# Shaping a nanobody against an Ltp family lipoprotein

A phenylalanine sits on one helix of the Ltp family lipoprotein from Bacillota, with a tyrosine beside it and two methionines a little farther along. Such side chains offer a partner both flat rings and pliable nonpolar surface. This lipoprotein is the target, and the binder is a nanobody.

Target sequence: MQEKALHDDSVSVEYINALIKGIEYAKEMNMSKQRVYDQLSSDYGEQFSQDAAAWAVAHMSDIDWNANALAKAKFYRDDMHMSNNRVYQQLTSDYGERFTKEEADYAMAHIDSAD

Starting nanobody: EVQVVESGGGLVQPGGSLRLSCAASGFTMFAYDRAVGWYRQAPGNQHERVAIITGTGVTNYPDSVKGRFTISRDNAKNTGYLQMNSLKSEDTAVYYCATFRFKGSKLKVDYWGQGTQVTVSS

Here is the predicted structure of the unmutated complex.
């Protein structure tokens, strides 16, 4: 789905570019899906149309959002020295990382795993 | 032309306070994908990070300054601050502002300032 969408000549260049940038954000920043959407569509971000940003995040099927949540959880615990409760709050907050409850639950369940 | 400029250093007595400023031009210093840190270096020592703030407002301090130093930001002025209270002679150093981008879950330095001298002496 993601790879097919990237090479679909029938989809506008704005939508393809939004998908390319979305993948970069998810991989380079360990962002949540919602944060990628915000970054793509925001006046302070990439300024893609809302339709292009929504289409892009819907086609990011190769991104492991649970792995992103886990990586961000480890950053907050290990580099920022936050308690587990504060890490969870930062992962799920609308002013923080905006991961889903399921993704944050996954992250906290695996936070002690070897890399 | 990107610039990061520290100011606010000077001579202060032990127990005193200073507020350092880190002003950026040519780029937006505070964003989700960025962080700002303050480092210090005394002669003969390596850089020591004394404060950091992420784009989502998470802060951290080493034990040596915790409770005495506070990092903050003013997004409208594109300026970061380090409030230093209860200063000690061992706080004497050149203080540097560093700006960062995230790459994955790692911070990568983008720009350093030139430094501002803080001297704590009676």
């Amino acid at each position: 789905m993601q790879e097919k969408a990237l090479h679909d000549d029938s989809v506008s260049v704005e939508y393809i570019n939004a998908l390319i940038k979305g993948i970069e954000y998810a991989k380079e920043m360990n962002m949540s899906k919602q944060r990628v959407y915000d970054q793509l569509s925001s006046d302070y971000g990439e300024q893609f149309s809302q339709d292009a940003a929504a289409w892009a995040v819907a086609h990011m099927s190769d991104i492991d959002w649970n792995a992103n949540a886990l990586a961000k959880a480890k950053f907050y615990r290990d580099d920022m020295h936050m308690s587990n409760n504060r890490v969870y709050q930062q992962l799920t907050s609308d002013y923080g990382e905006r991961f889903t409850k399921e993704e944050a639950d996954y992250a906290m369940a695996h936070i002690d795993s070897a890399d | 032309e990107v610039q990061v400029v520290e100011s606010g250093g000077g001579l202060v007595q032990p127990g005193g306070s200073l507020r350092l400023s880190c002003a950026a031009s040519g780029f937006t210093m505070f964003a989700y994908d960025r962080a700002v840190g303050w480092y210090r270096q005394a002669p003969g020592n390596q850089h020591e990070r004394v404060a950091i703030i992420t784009g989502t407002g998470v802060t951290n301090y080493p034990d040596s300054v915790k409770g005495r130093f506070t990092i903050s930001r003013d997004n409208a002025k594109n300026t970061g601050y380090l409030q230093m209270n209860s200063l000690k002679s061992e706080d004497t150093a050149v203080y540097y502002c560093a700006t960062f981008r995230f790459k994955g879950s790692k911070l990568k330095v983008d720009y350093w300032g030139q430094g501002t001298q803080v001297t704590v002496s009676s």

None of these nanobodies has been made or assayed; their structures and binding effects alike are computed. Numbering runs sequentially along each chain, not by an antibody scheme. Each candidate introduces substitutions into the best design so far, within the binding loops CDR1, CDR2 and CDR3. The starting nanobody has no reliably predicted position on the target.

## Ser105 to Trp

With Ser105 changed to Trp, the nanobody's predicted grip on the target is looser than before. A small hydroxyl side chain in CDR3 gives way to a bulky indole. Neither version can be placed with confidence, so no contact explains the decline.

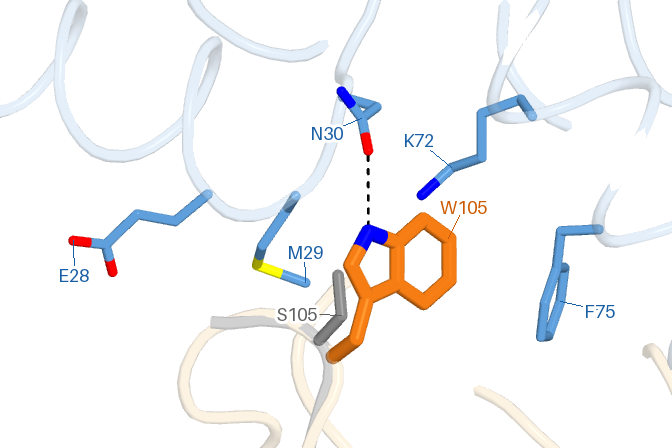
Ser105 to Trp, with the old binder laid onto the new pose, the old side chain gray, the new one orange, and target Glu28, Met29, Asn30, Lys72 and Phe75 blue. Here and below, any dashes link polar atoms that lie close in one sampled model; the text goes by what most predictions agree on, which may be fewer bonds.

## Tyr32 to Pro

With Tyr32 to Pro, the modelled association seems to deteriorate. Proline removes an aromatic ring from CDR1 and restricts the backbone. Either could matter, but the complex remains too uncertain to say.

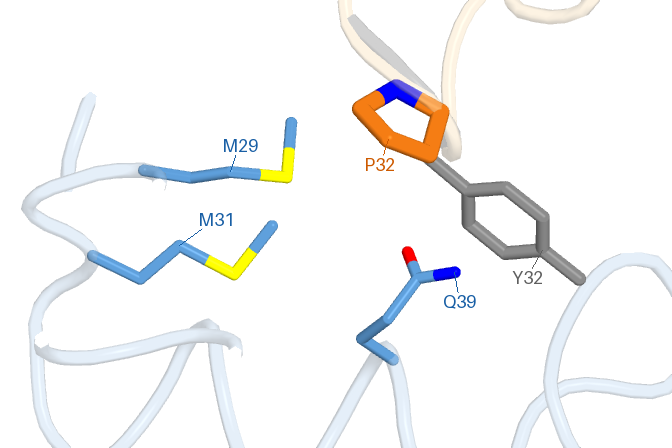
Tyr32 to Pro near target Met29, Met31 and Gln39, with the old binder laid onto the new pose.

## Thr54 to Met

The predicted effect of Thr54 to Met is to reduce binding. A short polar side chain in CDR2 becomes a longer, flexible, nonpolar one, and still no dependable interface emerges. The starting nanobody remains the best design so far.

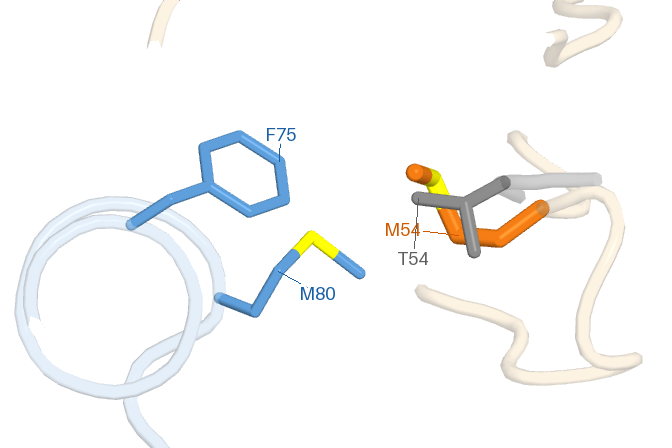
Thr54 to Met beside target Phe75 and Met80.

## Thr54 to Met, Val58 to Phe and Gly104 to Asn

In the candidate combining Thr54 to Met, Val58 to Phe and Gly104 to Asn, predicted recognition of the target is far better. A well-defined complex now appears. In CDR2, Met54 rests against target Phe75, while Phe58 lies among target Tyr76, Met80, Met82 and Gln90. In CDR3, the backbone of Asn104 hydrogen-bonds to the backbone of target Glu28.

Methionine and aromatic rings pack well together, and here each protein supplies both. Yet Met54 alone was unfavorable, so the gain appears to need at least one of its companions, whose shares cannot be separated. All three substitutions are carried forward.

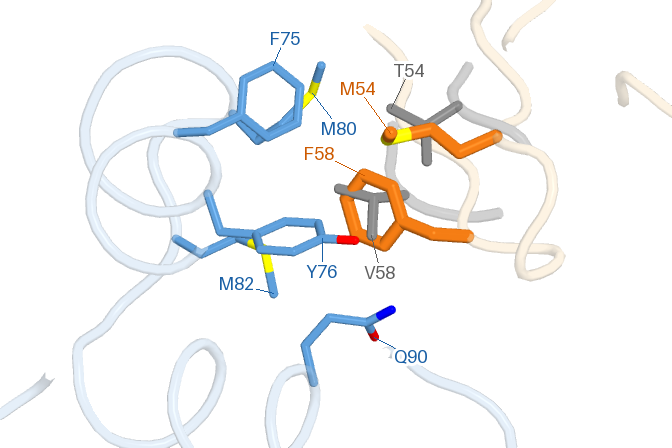
Val58 to Phe and Thr54 to Met with target Phe75, Tyr76, Met80, Met82 and Gln90.

## Phe102 to Val

The Phe102 to Val candidate is expected to hold the target far more loosely. The CDR3 ring spans target Met29, Asn30, Lys72 and Phe75, joining two stretches that are distant in sequence. With valine, the nanobody has no clear placement. A short branched side chain probably cannot reach across this junction, and Phe102 stays.

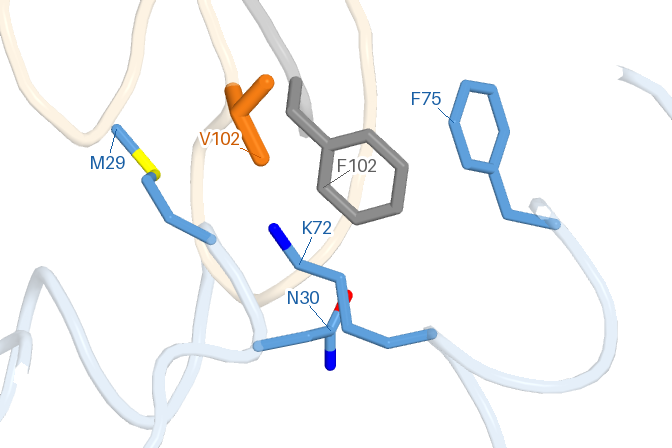
Phe102 to Val laid onto the earlier pose, among target Met29, Asn30, Lys72 and Phe75.

## Asp33 to Trp

With Asp33 to Trp, the computed association deteriorates sharply. The CDR1 aspartate lies against target Tyr25, Met29 and Met31 and hydrogen-bonds to target Gln39. Although those surroundings are largely nonpolar, tryptophan leaves the complex poorly defined. Its fused rings may be too broad for the space.

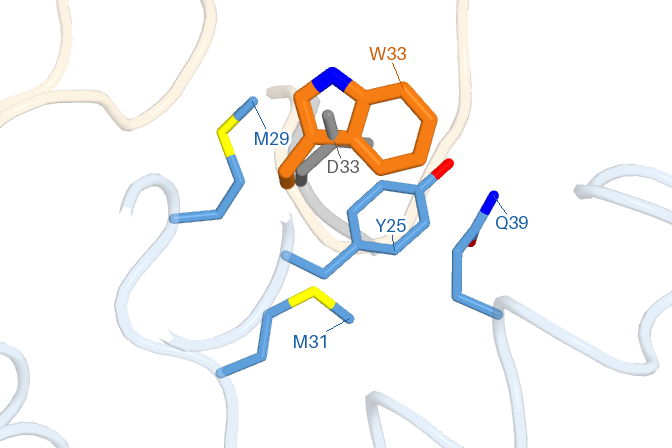
Asp33 to Trp beside target Tyr25, Met29, Met31 and Gln39.

## Tyr32 to Thr, Ile52 to Pro and Phe58 to Trp

Together, Tyr32 to Thr, Ile52 to Pro and Phe58 to Trp greatly reduce predicted binding. Beforehand, binder Tyr32 lies along target Arg35, Asp38 and Gln39, Ile52 meets target Met80, and Phe58 occupies the patch around target Tyr76. Afterward, no trustworthy arrangement remains. The candidate removes one ring, enlarges another and constrains the CDR2 backbone, any of which could contribute.

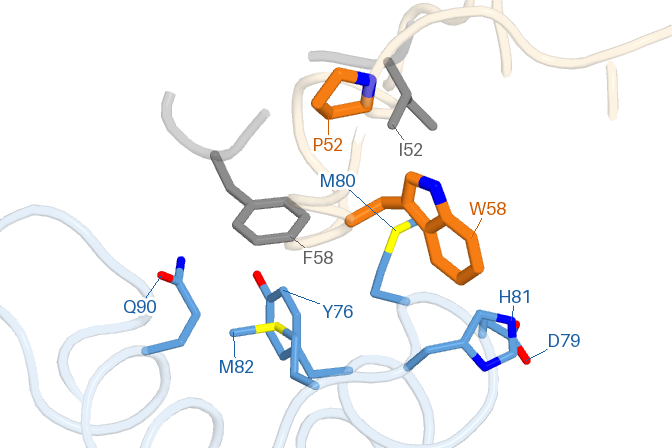
Phe58 to Trp and Ile52 to Pro laid onto the earlier pose, near target Tyr76, Asp79, Met80, Met82 and Gln90.

## Thr56 to Leu, Phe102 to Gln and Lys103 to Ile

With Thr56 to Leu, Phe102 to Gln and Lys103 to Ile, modelled recognition is far poorer. In the best design so far, Thr56 of CDR2 sits against Gly96 in a target loop, and Lys103 of CDR3 forms a salt bridge with target Glu28. Leucine adds bulk, isoleucine removes the positive charge, and glutamine replaces the bridging ring with an amide. The nanobody's position becomes uncertain, with no single substitution identifiable as the cause.

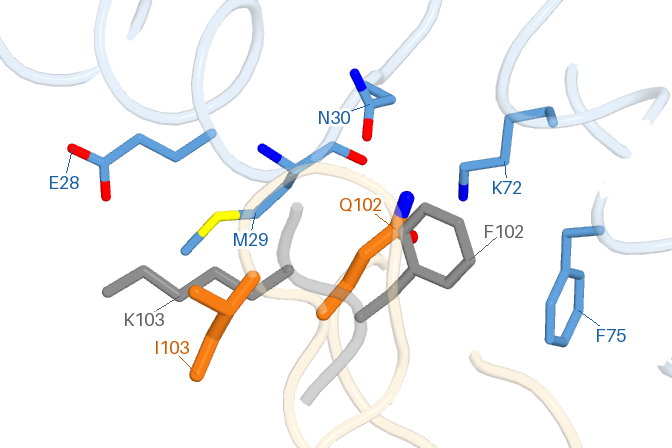
Phe102 to Gln and Lys103 to Ile laid onto the earlier pose, with target Glu28, Met29, Asn30, Lys72 and Phe75.

## Tyr32 to Phe, Phe58 to Val and Phe102 to Tyr

The candidate carrying Tyr32 to Phe, Phe58 to Val and Phe102 to Tyr has a much looser predicted grip. Binder Phe32 keeps target Arg35 and Asp38 but loses both the packing and the backbone hydrogen bond with target Gln39. Val58 reaches target Tyr76 and Gln90 but neither of the methionines, Met80 and Met82. Tyr102 retains the old ring's partners and adds a hydrogen bond to target Asn30.

Elsewhere, binder Thr56 gains hydrogen bonds to target Tyr76 and Gln90, as does binder Asn60 to the backbone of target Met80. Binder Asp33 loses target Tyr25 and Gln39, and the nanobody's framework Asn75 leaves target Tyr44. The new hydrogen bonds apparently fail to repay these losses, perhaps because polar groups must shed water to form them.

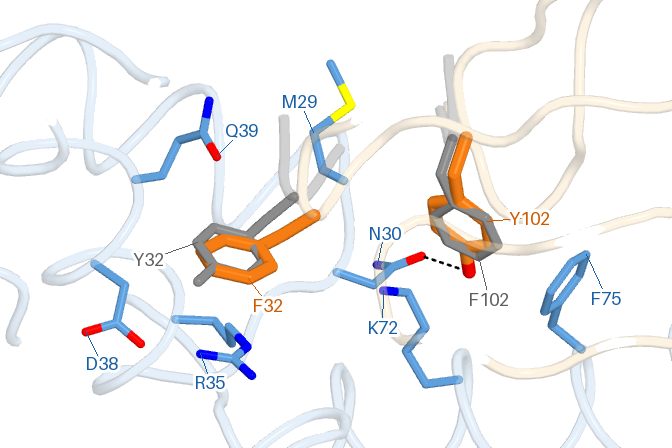
Phe102 to Tyr and Tyr32 to Phe with target Met29, Asn30, Arg35, Asp38, Gln39, Lys72 and Phe75.

## Tyr32 to Thr

With Tyr32 to Thr alone, the modelled association weakens severely. The tyrosine's contacts with target Arg35, Asp38 and Gln39 give way to an unresolved interface. Threonine retains a hydroxyl but probably cannot cover that helical surface as a ring does. This substitution is therefore damaging even without its earlier companions at positions 52 and 58.

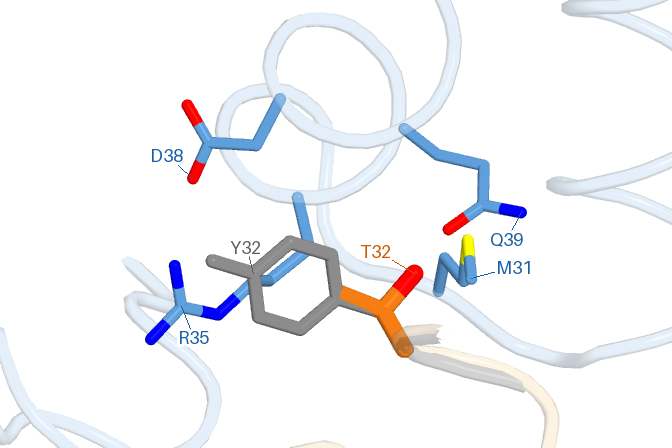
Tyr32 to Thr laid onto the earlier pose, beside target Met31, Arg35, Asp38 and Gln39.

## Tyr32 to His

What Tyr32 to His does to predicted binding is reduce it greatly. Histidine offers a ring to the same target helix, yet no convincing complex results. Aromatic character alone seems insufficient, and the smaller, more polar imidazole may be a poor stand-in for tyrosine's broad face.

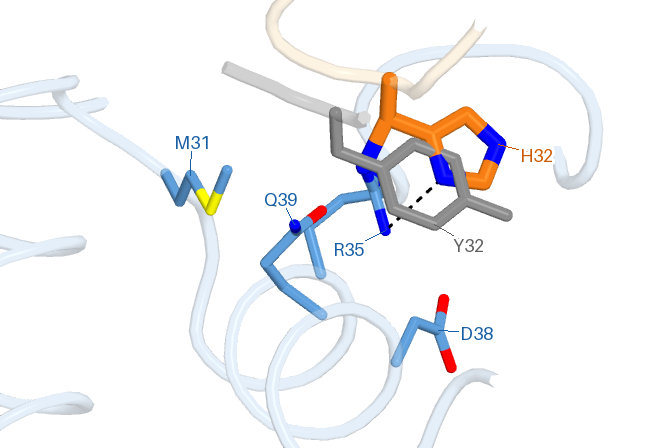
Tyr32 to His beside target Met31, Arg35, Asp38 and Gln39.

## Ile52 to Tyr

In the Ile52 to Tyr candidate, computed recognition is much poorer. Isoleucine gives CDR2 a compact nonpolar contact with target Met80, whereas the tyrosine version cannot be positioned reliably. A long, rigid ring may crowd this part of the interface, and Ile52 is retained.

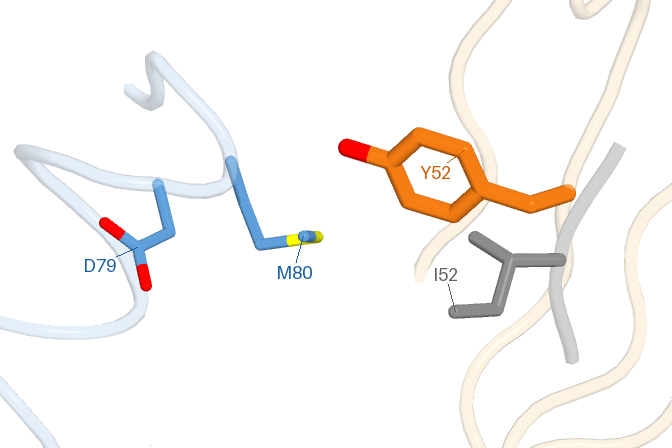
Ile52 to Tyr near target Asp79 and Met80.

## Phe58 to Leu

The Phe58 to Leu candidate's predicted grip is about as tight as before. Leucine preserves the contacts with target Tyr76, Met82 and Gln90 and gives up target Met80, which binder Met54 picks up. Binder Thr56 gains a hydrogen bond to target Gln90, while binder Asp33 loses its bond to target Gln39.

Position 58 thus seems able to work with a sizeable aliphatic side chain, possibly helped by its neighbors. With no clear advantage to the exchange, Phe58 stays.

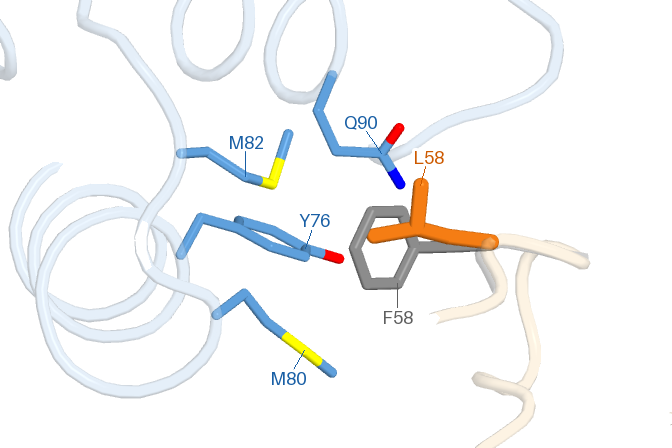
Phe58 to Leu among target Tyr76, Met80, Met82 and Gln90.

## Thr28 to Asn, Asn104 to Tyr and Leu107 to Ile

With Thr28 to Asn, Asn104 to Tyr and Leu107 to Ile, association is expected to deteriorate markedly. Binder Thr28 in CDR1 only grazes target Tyr44. In CDR3, Asn104 makes the backbone hydrogen bond with target Glu28, and Leu107 leans on target Phe75. The candidate has no settled orientation. Added bulk at 104 or altered branching at 107 could disturb CDR3, but none of the three changes is examined alone.

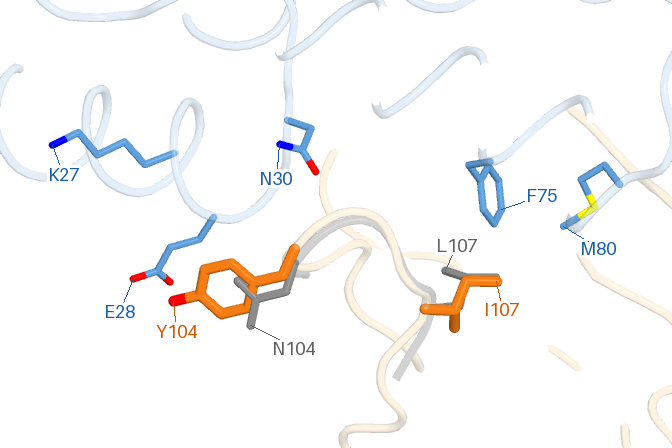
Asn104 to Tyr and Leu107 to Ile with target Lys27, Glu28, Asn30, Phe75 and Met80.

## Arg101 to Gln

Relative to the best design so far, Arg101 to Gln improves predicted binding. The CDR3 arginine merely brushes target Met29, whereas glutamine settles against it. Binder Phe102 meanwhile relinquishes that methionine while keeping target Asn30, Lys72 and Phe75. A shorter, neutral side chain is plausibly easier to accommodate beside methionine than a charged one. Gln101 is carried forward.

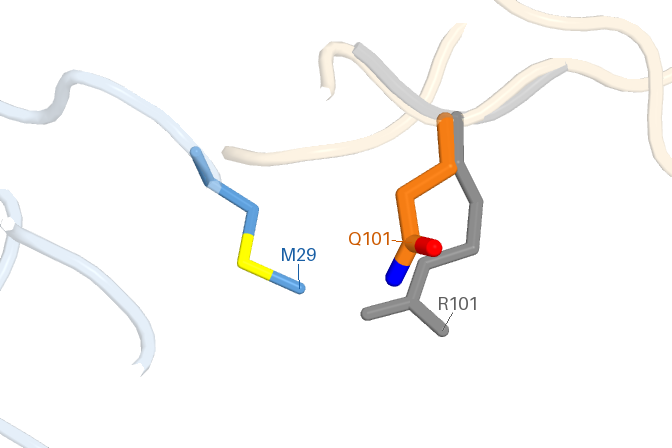
Arg101 to Gln beside target Met29.

## Phe30 to Ile, Met54 to Tyr and Asn60 to Met

In the candidate with Phe30 to Ile, Met54 to Tyr and Asn60 to Met, predicted recognition is far poorer. Binder Phe30 in CDR1 has only a glancing contact with target Tyr44. In CDR2, Met54 at this stage touches target Phe75 and Tyr76, and Asn60 meets target Met80. After the substitutions, the interface cannot be traced with confidence. A rigid tyrosine may fit the target's rings less readily than methionine does, though the other changes could equally be responsible.

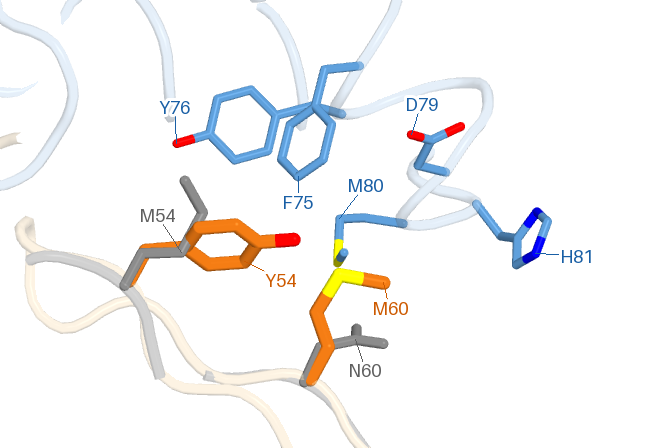
Met54 to Tyr and Asn60 to Met laid onto the earlier pose, near target Phe75, Tyr76, Asp79, Met80 and His81.

## Met54 to Trp, Phe102 to Met and Lys103 to Thr

Met54 to Trp, Phe102 to Met and Lys103 to Thr together leave the modelled grip far looser. Two of the binder's partners for target Phe75 change shape at once, and threonine cannot reproduce the lysine's salt bridge with target Glu28. No reliable complex remains to show which matters most, and the candidate is set aside.

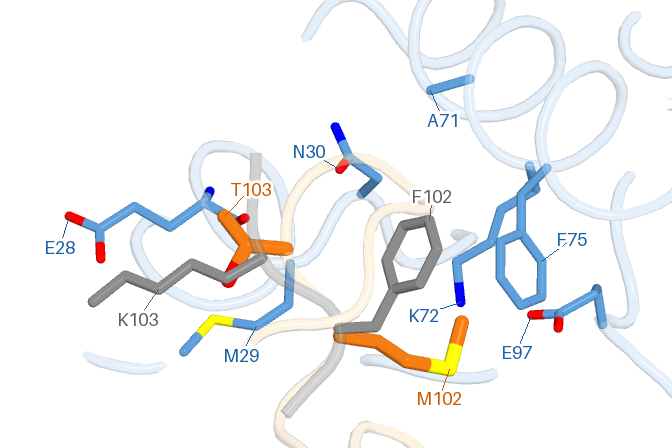
Phe102 to Met and Lys103 to Thr laid onto the earlier pose, with target residues including Glu28, Asn30, Lys72 and Phe75.

## Asp33 to Tyr

With Asp33 to Tyr, the predicted association seems to improve. Like aspartate, the tyrosine touches target Tyr25 and Met29. It gives up target Met31 and packs against target Gln39 in place of the hydrogen bond. Elsewhere, binder Lys103 gains contact with target Met29, and binder Met54 loses target Tyr76.

A neutral ring probably suits these largely nonpolar neighbors better than a carboxylate does. Since tryptophan fared badly here, albeit before Gln101 was present, ring size and shape appear to matter too. Tyr33 is kept.

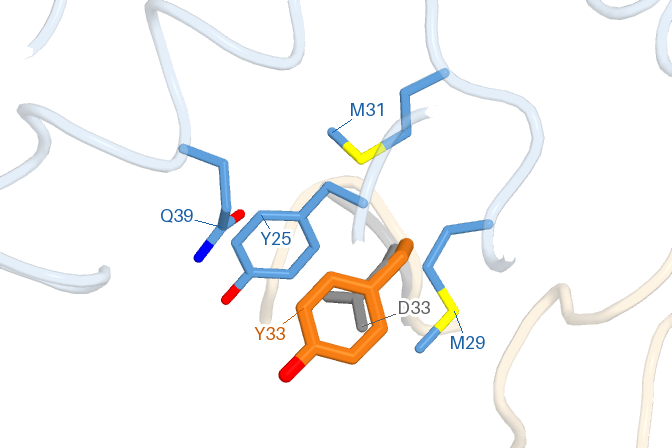
Asp33 to Tyr beside target Tyr25, Met29, Met31 and Gln39.

## The resulting design

The best design overall carries Asp33 to Tyr, Thr54 to Met, Val58 to Phe, Arg101 to Gln and Gly104 to Asn. It is predicted to bind far better than the starting nanobody, through a confidently modelled interface.

Final sequence: EVQVVESGGGLVQPGGSLRLSCAASGFTMFAYYRAVGWYRQAPGNQHERVAIIMGTGFTNYPDSVKGRFTISRDNAKNTGYLQMNSLKSEDTAVYYCATFQFKNSKLKVDYWGQGTQVTVSS

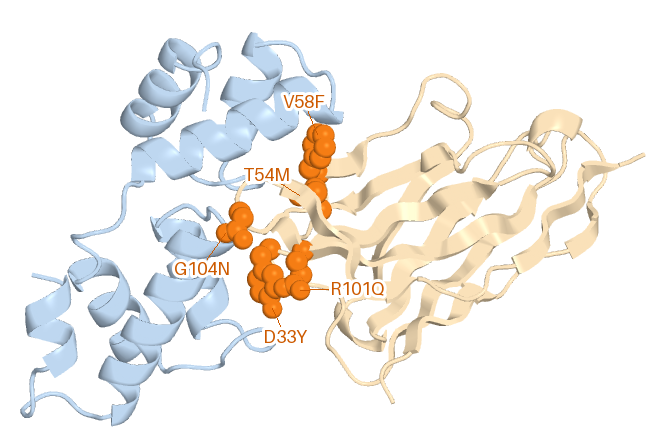
The whole final complex, with the target pale blue, the binder pale orange and the side chains that differ from the start as orange spheres.

## What this target wants from a binder

The predictions favor nonpolar cover around target Phe75, supplied by binder Met54, Phe102 and Leu107. Phenylalanine is preferred at 102, where it also reaches target Asn30 and Lys72. The adjoining patch of target Tyr76, Met80, Met82 and Gln90 suits phenylalanine or leucine at binder position 58, with a compact isoleucine at 52.

In CDR1, the predictions favor two tyrosines: Tyr32 along target Arg35, Asp38 and Gln39, and Tyr33 against target Tyr25, Met29 and Gln39. In CDR3, neutral glutamine is preferred to arginine at 101. Polar contacts complete the interface, although their individual worth is not established: binder Lys103 pairs with target Glu28, and the backbones of binder Asn104 and Ser105 hydrogen-bond to target Glu28 and Asn30, respectively.

The computed results argue against threonine or histidine at binder position 32, valine at 102, tryptophan at 33 and tyrosine at 52. They also caution against counting on new hydrogen bonds to make up for lost packing.